Student: The target is a bacterial YhcH/YjgK/YiaL family protein: MIIDKIENANIYKNLGERIKQSFDYIVQTDLKNLAPGKYEIDGENIFALVSEYKTKQESEGKLEAHRKYIDIQYVISGEELMGYVPLGNQQILEPYKEENDIVFFKGDKSFTKVSAGMFAIFFPEDVHMPGILAGQKSSVKKLVIKCLFSGL

The starting minibinder is: NPITLLDVAKRVAKAFGVDPEDGDYYFRLIGGNFAELIFELPDGSIVFAYIQRDKREPNVFYVYIEIER

This is the structural model for those sequences.
Amino acid sequence: MIIDKIENANIYKNLGERIKQSFDYIVQTDLKNLAPGKYEIDGENIFALVSEYKTKQESEGKLEAHRKYIDIQYVISGEELMGYVPLGNQQILEPYKEENDIVFFKGDKSFTKVSAGMFAIFFPEDVHMPGILAGQKSSVKKLVIKCLFSGL
Amino acid sequence: NPITLLDVAKRVAKAFGVDPEDGDYYFRLIGGNFAELIFELPDGSIVFAYIQRDKREPNVFYVYIEIER
């Protein structure tokens, strides 16, 4: 897991070409005016998901992980808590579904606040729970870039 | 215009008596064809609805619903 402000994104561009292209998209796009939906950056190799929502209680959250894609979650406006735990022997809540590239877990986690202008990178071994209220329920606009994980 | 994952989510919320325009629900895109919808019912139950667009038929959707107290 990586959490940082967008001003430091250059530090992480050497992690991979698709990660570099993702940060270039974040910096070069007028995200404030981008409507919710899906946007292709490089076909199915890199695509962006824009969502707007009010944050939720932890009891409404599920721990999740992905196997095909890396998540780069960038908060455009607002703030949320993101839960994190390294993948281990967690109780599987819902088995992995390849068509959706998701598996759900129960278990302990640690929370970090991610605010506007910040990003989190979640690799396949990073179990996470996004969208949790930070103090009180509030509105969030978030970009999630899905980068195909090459499995080096 | 094609039906969106959000359009389907609003129909699901409405079917449970939650206002699709002003309702207190959480909706996010998880993948290009997959979304999560969460809302609380008046009795305190939590509805988790997972909405998947069919790979072949772009206006066909699968809705998987789980209700927890």
């Amino acid at each position: 897991m990586i959490i940082d402000k967008i001003e430091n994104a250059n530090i992480y561009k050497n992690l991979g070409e698709r990660i570099k292209q993702s940060f270039d998209y974040i910096v070069q796009t007028d995200l404030k005016n981008l409507a919710p939906g899906k946007y292709e950056i490089d076909g199915e190799n890199i695509f962006a998901l824009v969502s707007e929502y009010k944050t939720k209680q932890e009891s409404e959250g599920k721990l999740e992980a992905h196997r095909k894609y890396i998540d780069i979650q960038y908060v455009i406006s607002g703030e949320e808590l993101m839960g994190y735990v390294p993948l281990g022997n967690q109780q599987i809540l819902e088995p992995y579904k390849e068509e959706n590239d998701i598996v759900f877990f129960k278990g302990d986690k640690s929370f970090t606040k991610v605010s506007a202008g910040m990003f989190a990178i979640f690799f396949p071994e990073d179990v996470h729970m996004p969208g949790i209220l930070a103090g009180q329920k509030s509105s969030v606009k978030k970009l999630v870039i899905k980068c195909l994980f090459s499995g080096l | 215009n094609p039906i969106t994952l959000l359009d389907v989510a609003k129909r699901v919320a409405k079917a449970f008596g939650v206002d699709p325009e002003d309702g207190d629900y959480y909706f996010r895109l998880i993948g290009g064809n997959f979304a999560e919808l969460i809302f609380e019912l008046p009795d305190g139950s939590i509805v988790f609805a997972y909405i998947q667009r069919d790979k072949r038929e772009p206006n066909v959707f699968y809705v998987y619903i789980e209700i927890e107290r």

Tutor: Every structure and binding effect we discuss is computed rather than measured.

Student: The first step is E36G, in the binder's second strand, where E36 forms a salt bridge with target K56. What happens?

Tutor: Predicted binding is sharply reduced. G36 makes no lasting contact, and binder R28 leaves target Y53. Glycine removes the charge pair and may also loosen the strand.

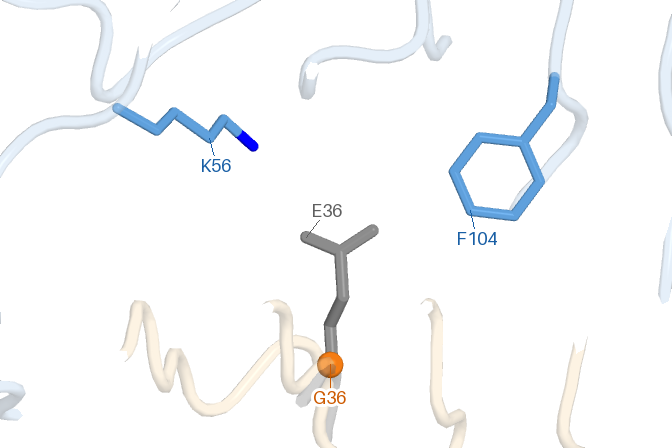
E36G near target K56 and F104, with the old side chain gray, the new one orange and target residues blue. Here and below, any dashes link polar atoms that lie close in one sampled model; some don't hold up in repeat predictions, and the text doesn't count them.

Student: Back on the starting design, what about Y26I, G32D and I46Y? Y26 rests against target Y53 and K56, G32 grazes target K38, F47 and L49, and I46 meets target E60.

Tutor: The calculation strongly disfavors them. It finds no reliable pose, so contacts cannot tell us which edit is responsible.

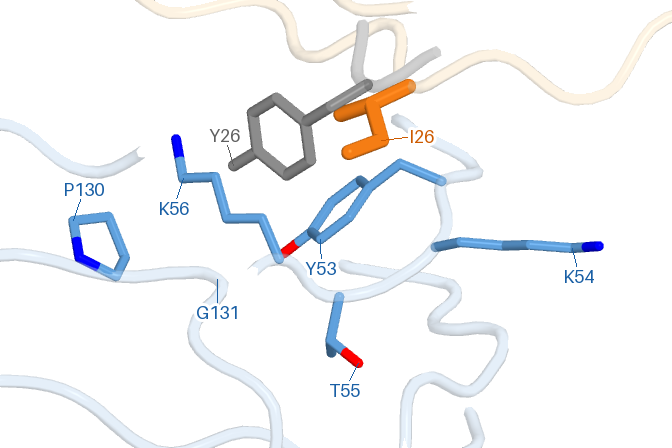
Y26I beside target Y53, K54 and K56.

Student: Next come L6P, Y26E and L29M. L6 has no stable target contact, Y26 lies on target Y53 and K56, and L29 covers target G37 and L49, hydrogen-bonding through its backbone to target S51.

Tutor: Predicted affinity rises, making this the running best. The binder shifts: P6 reaches target G37, M29 keeps leucine's contacts, and E26 lies along target Y53 and K54, hydrogen-bonding to the latter's backbone. Binder F27 gains target P36 and a backbone hydrogen bond with target E52. That strand pairing may outweigh the salt bridges lost by binder D24 and R28, though no edit earns the credit alone.

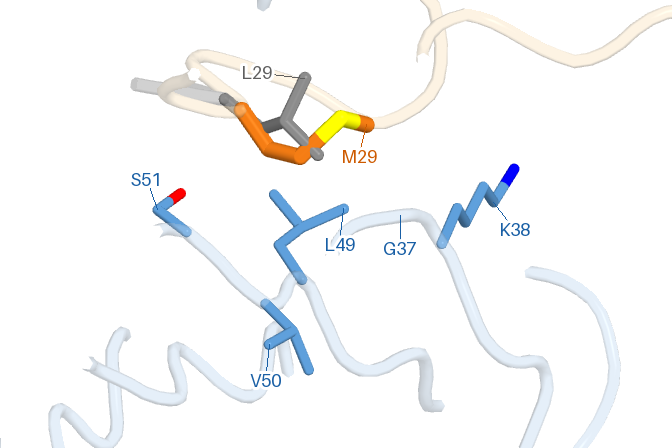
L29M among target G37, K38, L49 and S51.

Student: And G31S? G31, in the first strand, only brushes target L49.

Tutor: The modelled interface improves, and S31 joins the running best. Serine nestles against target N100 and hydrogen-bonds to it, apparently supplying a polar partner that glycine cannot.

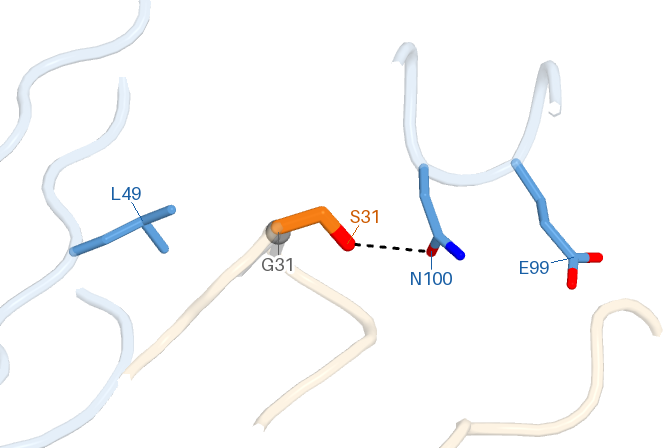
G31S near target L49, E99 and N100.

Student: How do R28Y, G32D and F34Y fare? R28 touches target S51 and Y53, near the like charge of target K56. G32 skims target K38, F47 and L49, and F34 leans on target N100.

Tutor: Predicted binding is essentially unchanged, so the running best stands. Y28 touches target Y53 and Y34 keeps target N100. D32 contacts target F47 and forms a salt bridge with target K38, but sits near the negative target E44. Gains and costs may cancel.

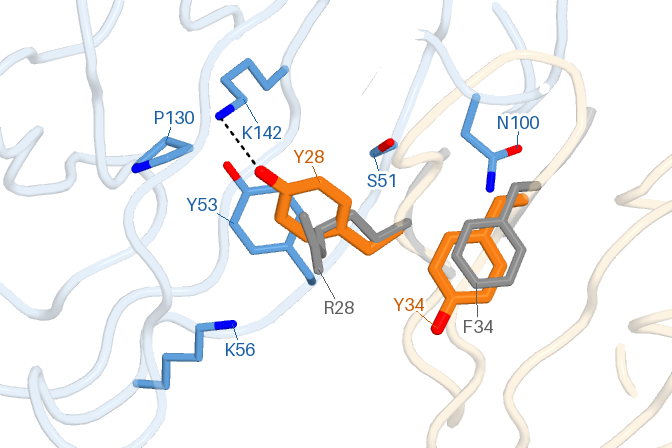
R28Y and F34Y with target S51, Y53, K56 and N100.

Student: What does F27Y do? F27 sits on target P36 and pairs its backbone with target E52.

Tutor: This is expected to be a much weaker binder, with no dependable pose. The only addition is a hydroxyl, which perhaps lacks room or a hydrogen-bond partner.

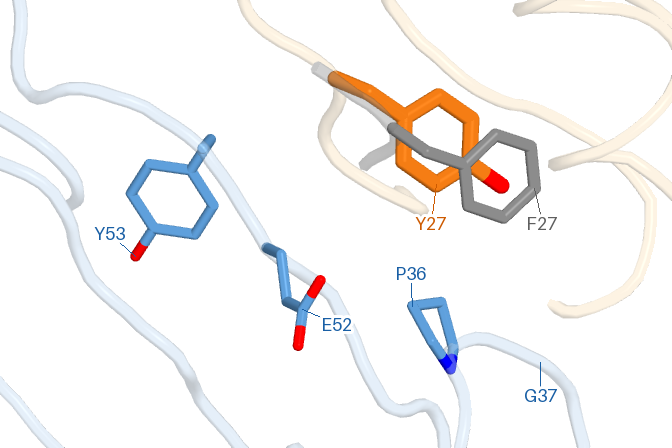
F27Y beside target P36, G37, E52 and Y53.

Student: Then E26M? E26 touches target Y53 and K54 and hydrogen-bonds to the K54 backbone.

Tutor: Predicted affinity falls steeply. M26 lies on target Y53 and K56 without that bond. The binder shifts, regaining the D24 and R28 salt bridges, but its F27 loses target P36 and the pairing with target E52. Glutamate's hydrogen bond therefore seems to hold the strand in position.

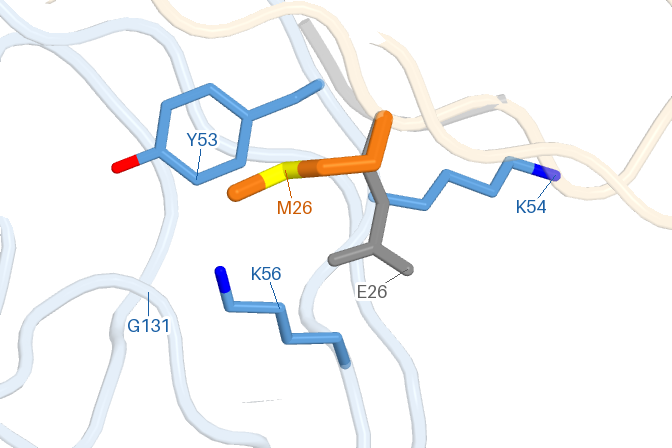
E26M near target Y53, K54 and K56, with the old binder laid onto the new pose.

Student: What about M29D? M29 covers target G37 and L49, with its backbone bonded to target S51.

Tutor: Predicted binding is greatly reduced, and no trustworthy pose emerges. Leucine and methionine both fit this greasy patch, whereas aspartate would probably bury a charge there.

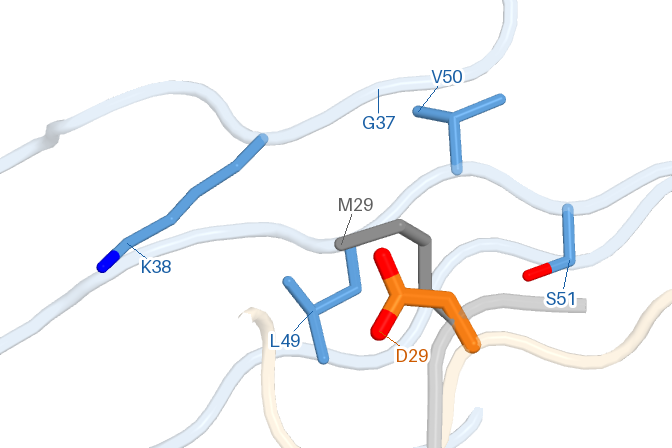
M29D among target G37, K38, L49 and S51.

Student: Now take F27K, F34N and Q52G. F27 contacts target P36 and E52, F34 rests on target N100, and binder Q52 hydrogen-bonds to that same asparagine.

Tutor: The calculation heavily disfavors the set and cannot place the binder with confidence. Losing both aromatic rings and a hydrogen-bonding side chain could each contribute.

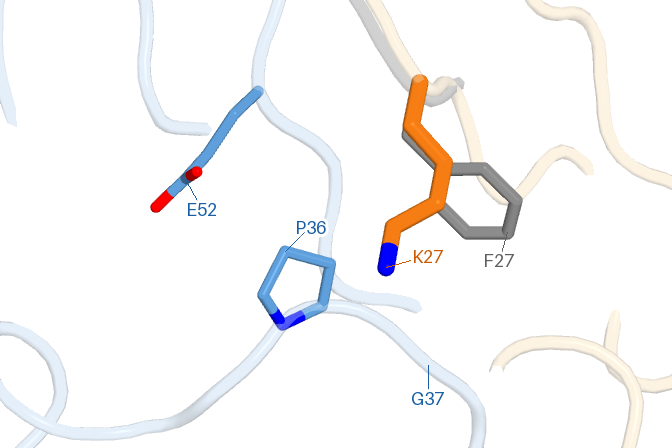
F27K near target P36, G37 and E52, with the variant laid onto the earlier design's pose.

Student: And A13M, R28D and G32A? A13, in the helix, has no steady contact. R28 touches target S51 and Y53 near target K56, while G32 hardly reaches target K38, F47 and L49.

Tutor: This is expected to be a stronger binder, and it becomes the running best. M13 makes no lasting contact. D28 hydrogen-bonds to target S51 and keeps target Y53, while A32 settles against target K38 and F47. Relieved charge repulsion and snugger packing are both plausible contributors.

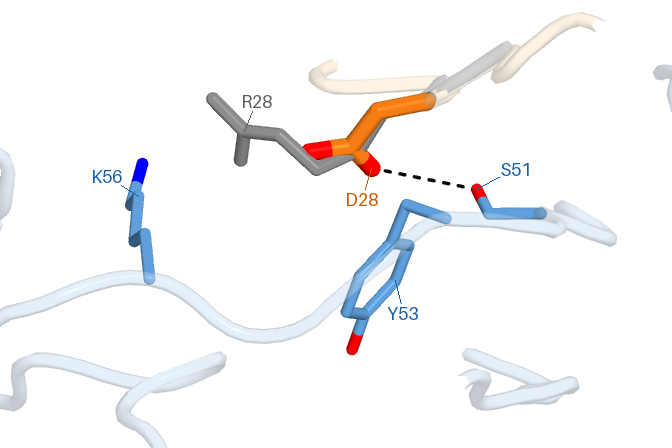
R28D beside target S51, Y53 and K56.

Student: What follows from E26F, M29L and A32P? E26 holds target Y53 and K54, M29 spans target G37, K38, L49 and S51, and A32 meets target K38 and F47.

Tutor: The modelled interface deteriorates markedly. P32 keeps alanine's partners, L29 loses target K38, and F26 lies on target Y53 and K56. The binder shifts, and its Y25 pairs with the target K54 backbone while its F27 unpairs from target E52. The resemblance to E26M suggests position 26 is involved.

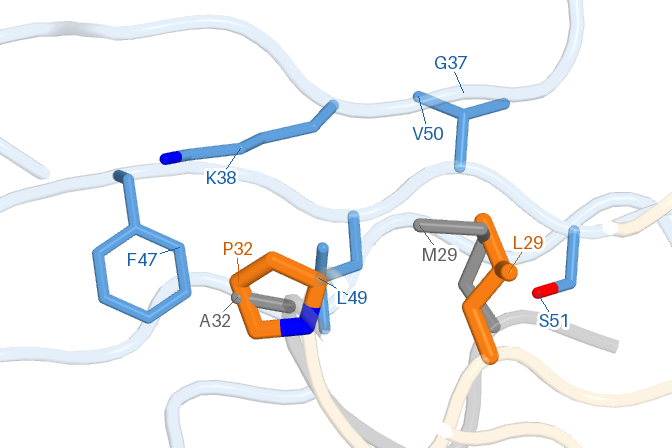
M29L and A32P with target G37, K38, F47, L49 and S51.

Student: How about P6L, E26Y and M29L, all starting residues? P6 touches target G37, E26 target Y53 and K54, and M29 target G37, K38, L49 and S51.

Tutor: Predicted affinity drops a long way. L6 loses contact, L29 gives up target K38, and Y26 touches target Y53, K56 and G131. Again binder Y25 pairs with target K54 while binder F27 loses its bond to target E52, which looks like a poor exchange.

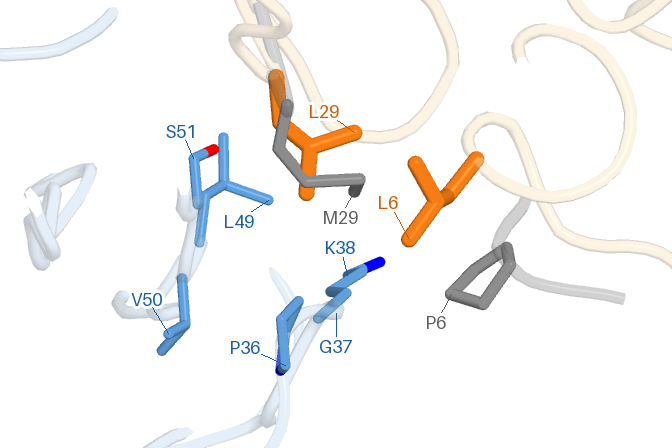
M29L and P6L near target P36, G37, K38, L49 and S51.

Student: Consider E26P, S31G and F34W. E26 hydrogen-bonds to target K54, while S31 and F34 both contact target N100.

Tutor: Predicted binding is severely reduced, with no credible pose. Proline suits strands poorly, and glycine undoes the earlier serine gain, but the effects cannot be separated.

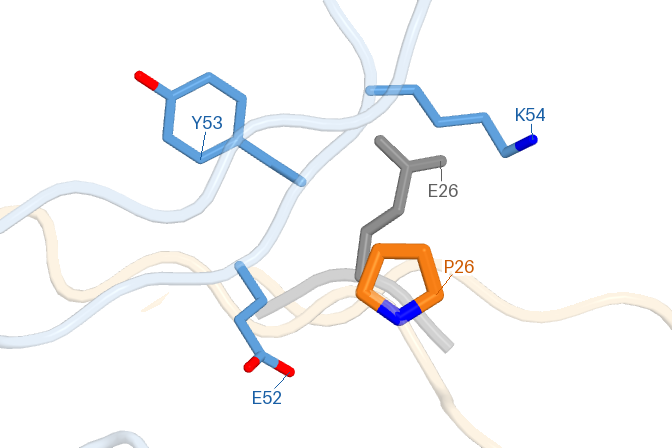
E26P beside target E52, Y53 and K54.

Student: What of D28T, I30M and A32V? D28 engages target S51 and Y53, I30 just grazes target L49 and I102, and A32 sits on target K38 and F47.

Tutor: They are strongly disfavored by the calculation. Without a reliable pose, crowding from the branched threonine or valine is only a guess.

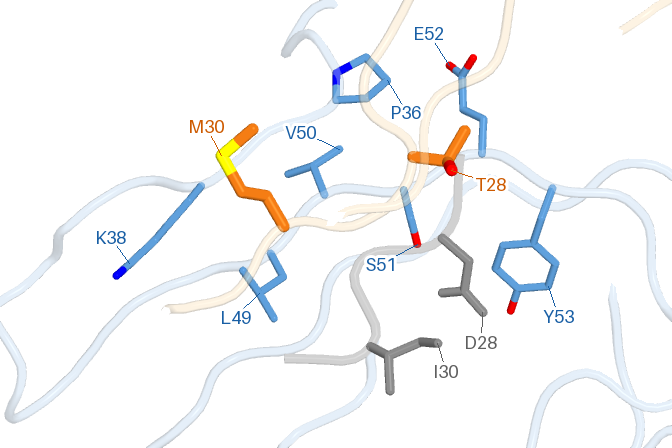
D28T and I30M near target L49, S51 and Y53.

Student: And E26Y, A32Q and K55W? E26 contacts target Y53 and K54, A32 target K38 and F47, and binder K55 target E99.

Tutor: A far weaker binder is expected. Q32 adds a hydrogen bond to target K38, but W55 loses contact and Y26 moves onto target Y53, K56 and G131. The pose shifts, breaking the bonds from binder F27 to target E52 and binder D28 to target S51. Replacing E26 may again be the cause.

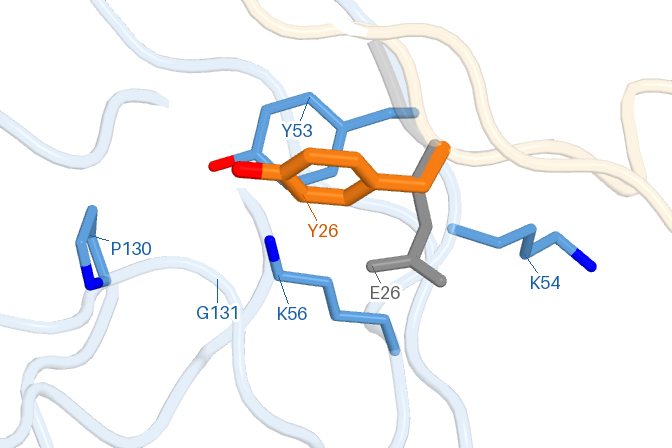
E26Y near target Y53, K54, K56 and G131, with the old binder laid onto the new pose.

Student: What happens with I3P? I3 is in a loop, with no persistent target contact.

Tutor: Predicted affinity stays about level, and the edit is not kept. P3 is likewise off the interface, which probably explains the tolerance.

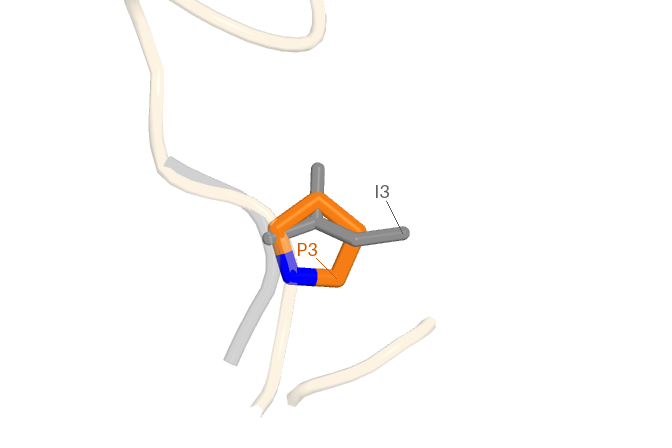
I3P, with no target residue close enough to be drawn.

Student: And I46T? In the running best, this third-strand residue no longer holds any target contact.

Tutor: Predicted binding is practically unchanged, so I46 stays. T46 finds no partner either, and both residues are branched types that suit strands.

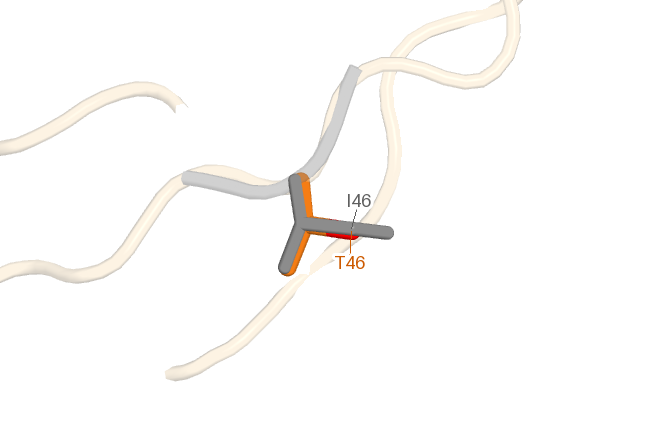
I46T, with no target residue near enough to show.

Student: How do E26I, S31R and Q52F do? E26 hydrogen-bonds to target K54, and binder S31 and Q52 to target N100.

Tutor: Predicted affinity plunges, and no convincing pose remains. Each edit replaces a hydrogen-bonding residue, and arginine may be too large for serine's place, though none is tested alone.

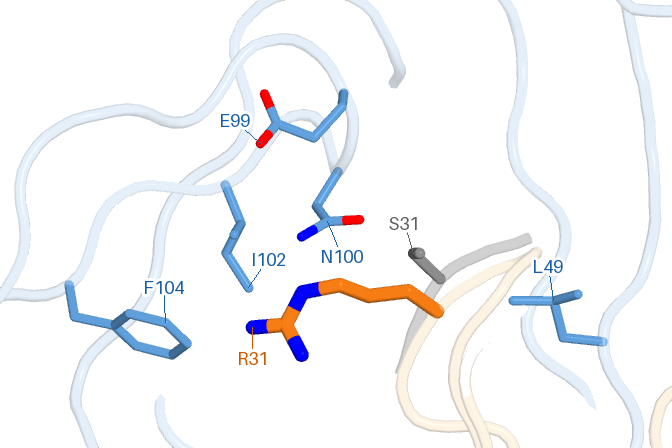
S31R near target L49, E99, N100, I102 and F104.

Student: What about F27L, D28N and F34L? F27 contacts target P36 and E52, D28 target S51 and Y53, and F34 target N100.

Tutor: The modelled interface is about as good as before, and the running best stands. L27, N28 and L34 preserve all those contacts, suggesting that neither the rings nor aspartate's charge is essential.

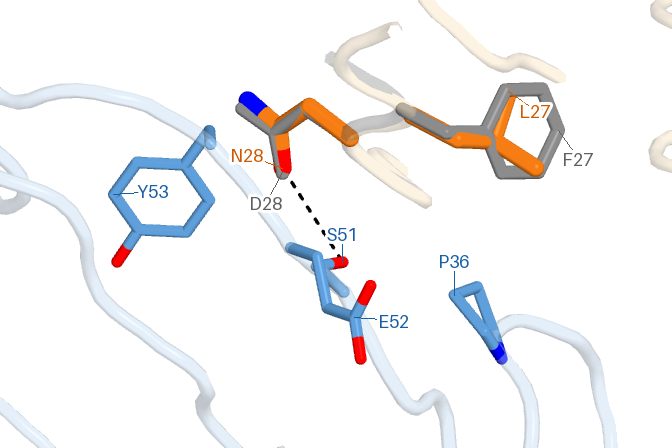
F27L and D28N with target P36, S51, E52 and Y53.

Student: Which design comes out best overall?

Tutor: The one carrying L6P, A13M, Y26E, R28D, L29M, G31S and G32A. It has a confidently modelled interface and is predicted to bind far better than the start: NPITLPDVAKRVMKAFGVDPEDGDYEFDMISANFAELIFELPDGSIVFAYIQRDKREPNVFYVYIEIER

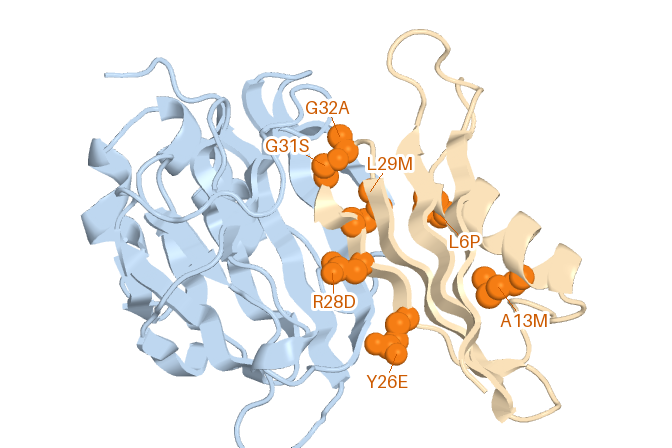
The final complex, with the target pale blue, the binder pale orange and side chains that differ from the start as orange spheres.

Student: So what does this target want from a binder?

Tutor: The predictions favor a first strand whose backbone bonds to target S51 and E52. On the binder, they favor glutamate at 26 to reach the target K54 backbone, phenylalanine or leucine at 27 against target P36, aspartate or asparagine at 28 for target S51, and a hydrophobic residue such as methionine at 29 over target G37 and L49. Serine at 31, supported by F34 and Q52, suits target N100, and alanine at 32 fits target K38 and F47.

They argue against hydrophobic or aromatic replacements for E26, tyrosine at 27, aspartate at 29 and, at least in the starting pose, glycine at 36. Extra salt bridges do not appear to compensate for losing the strand pairing with target E52.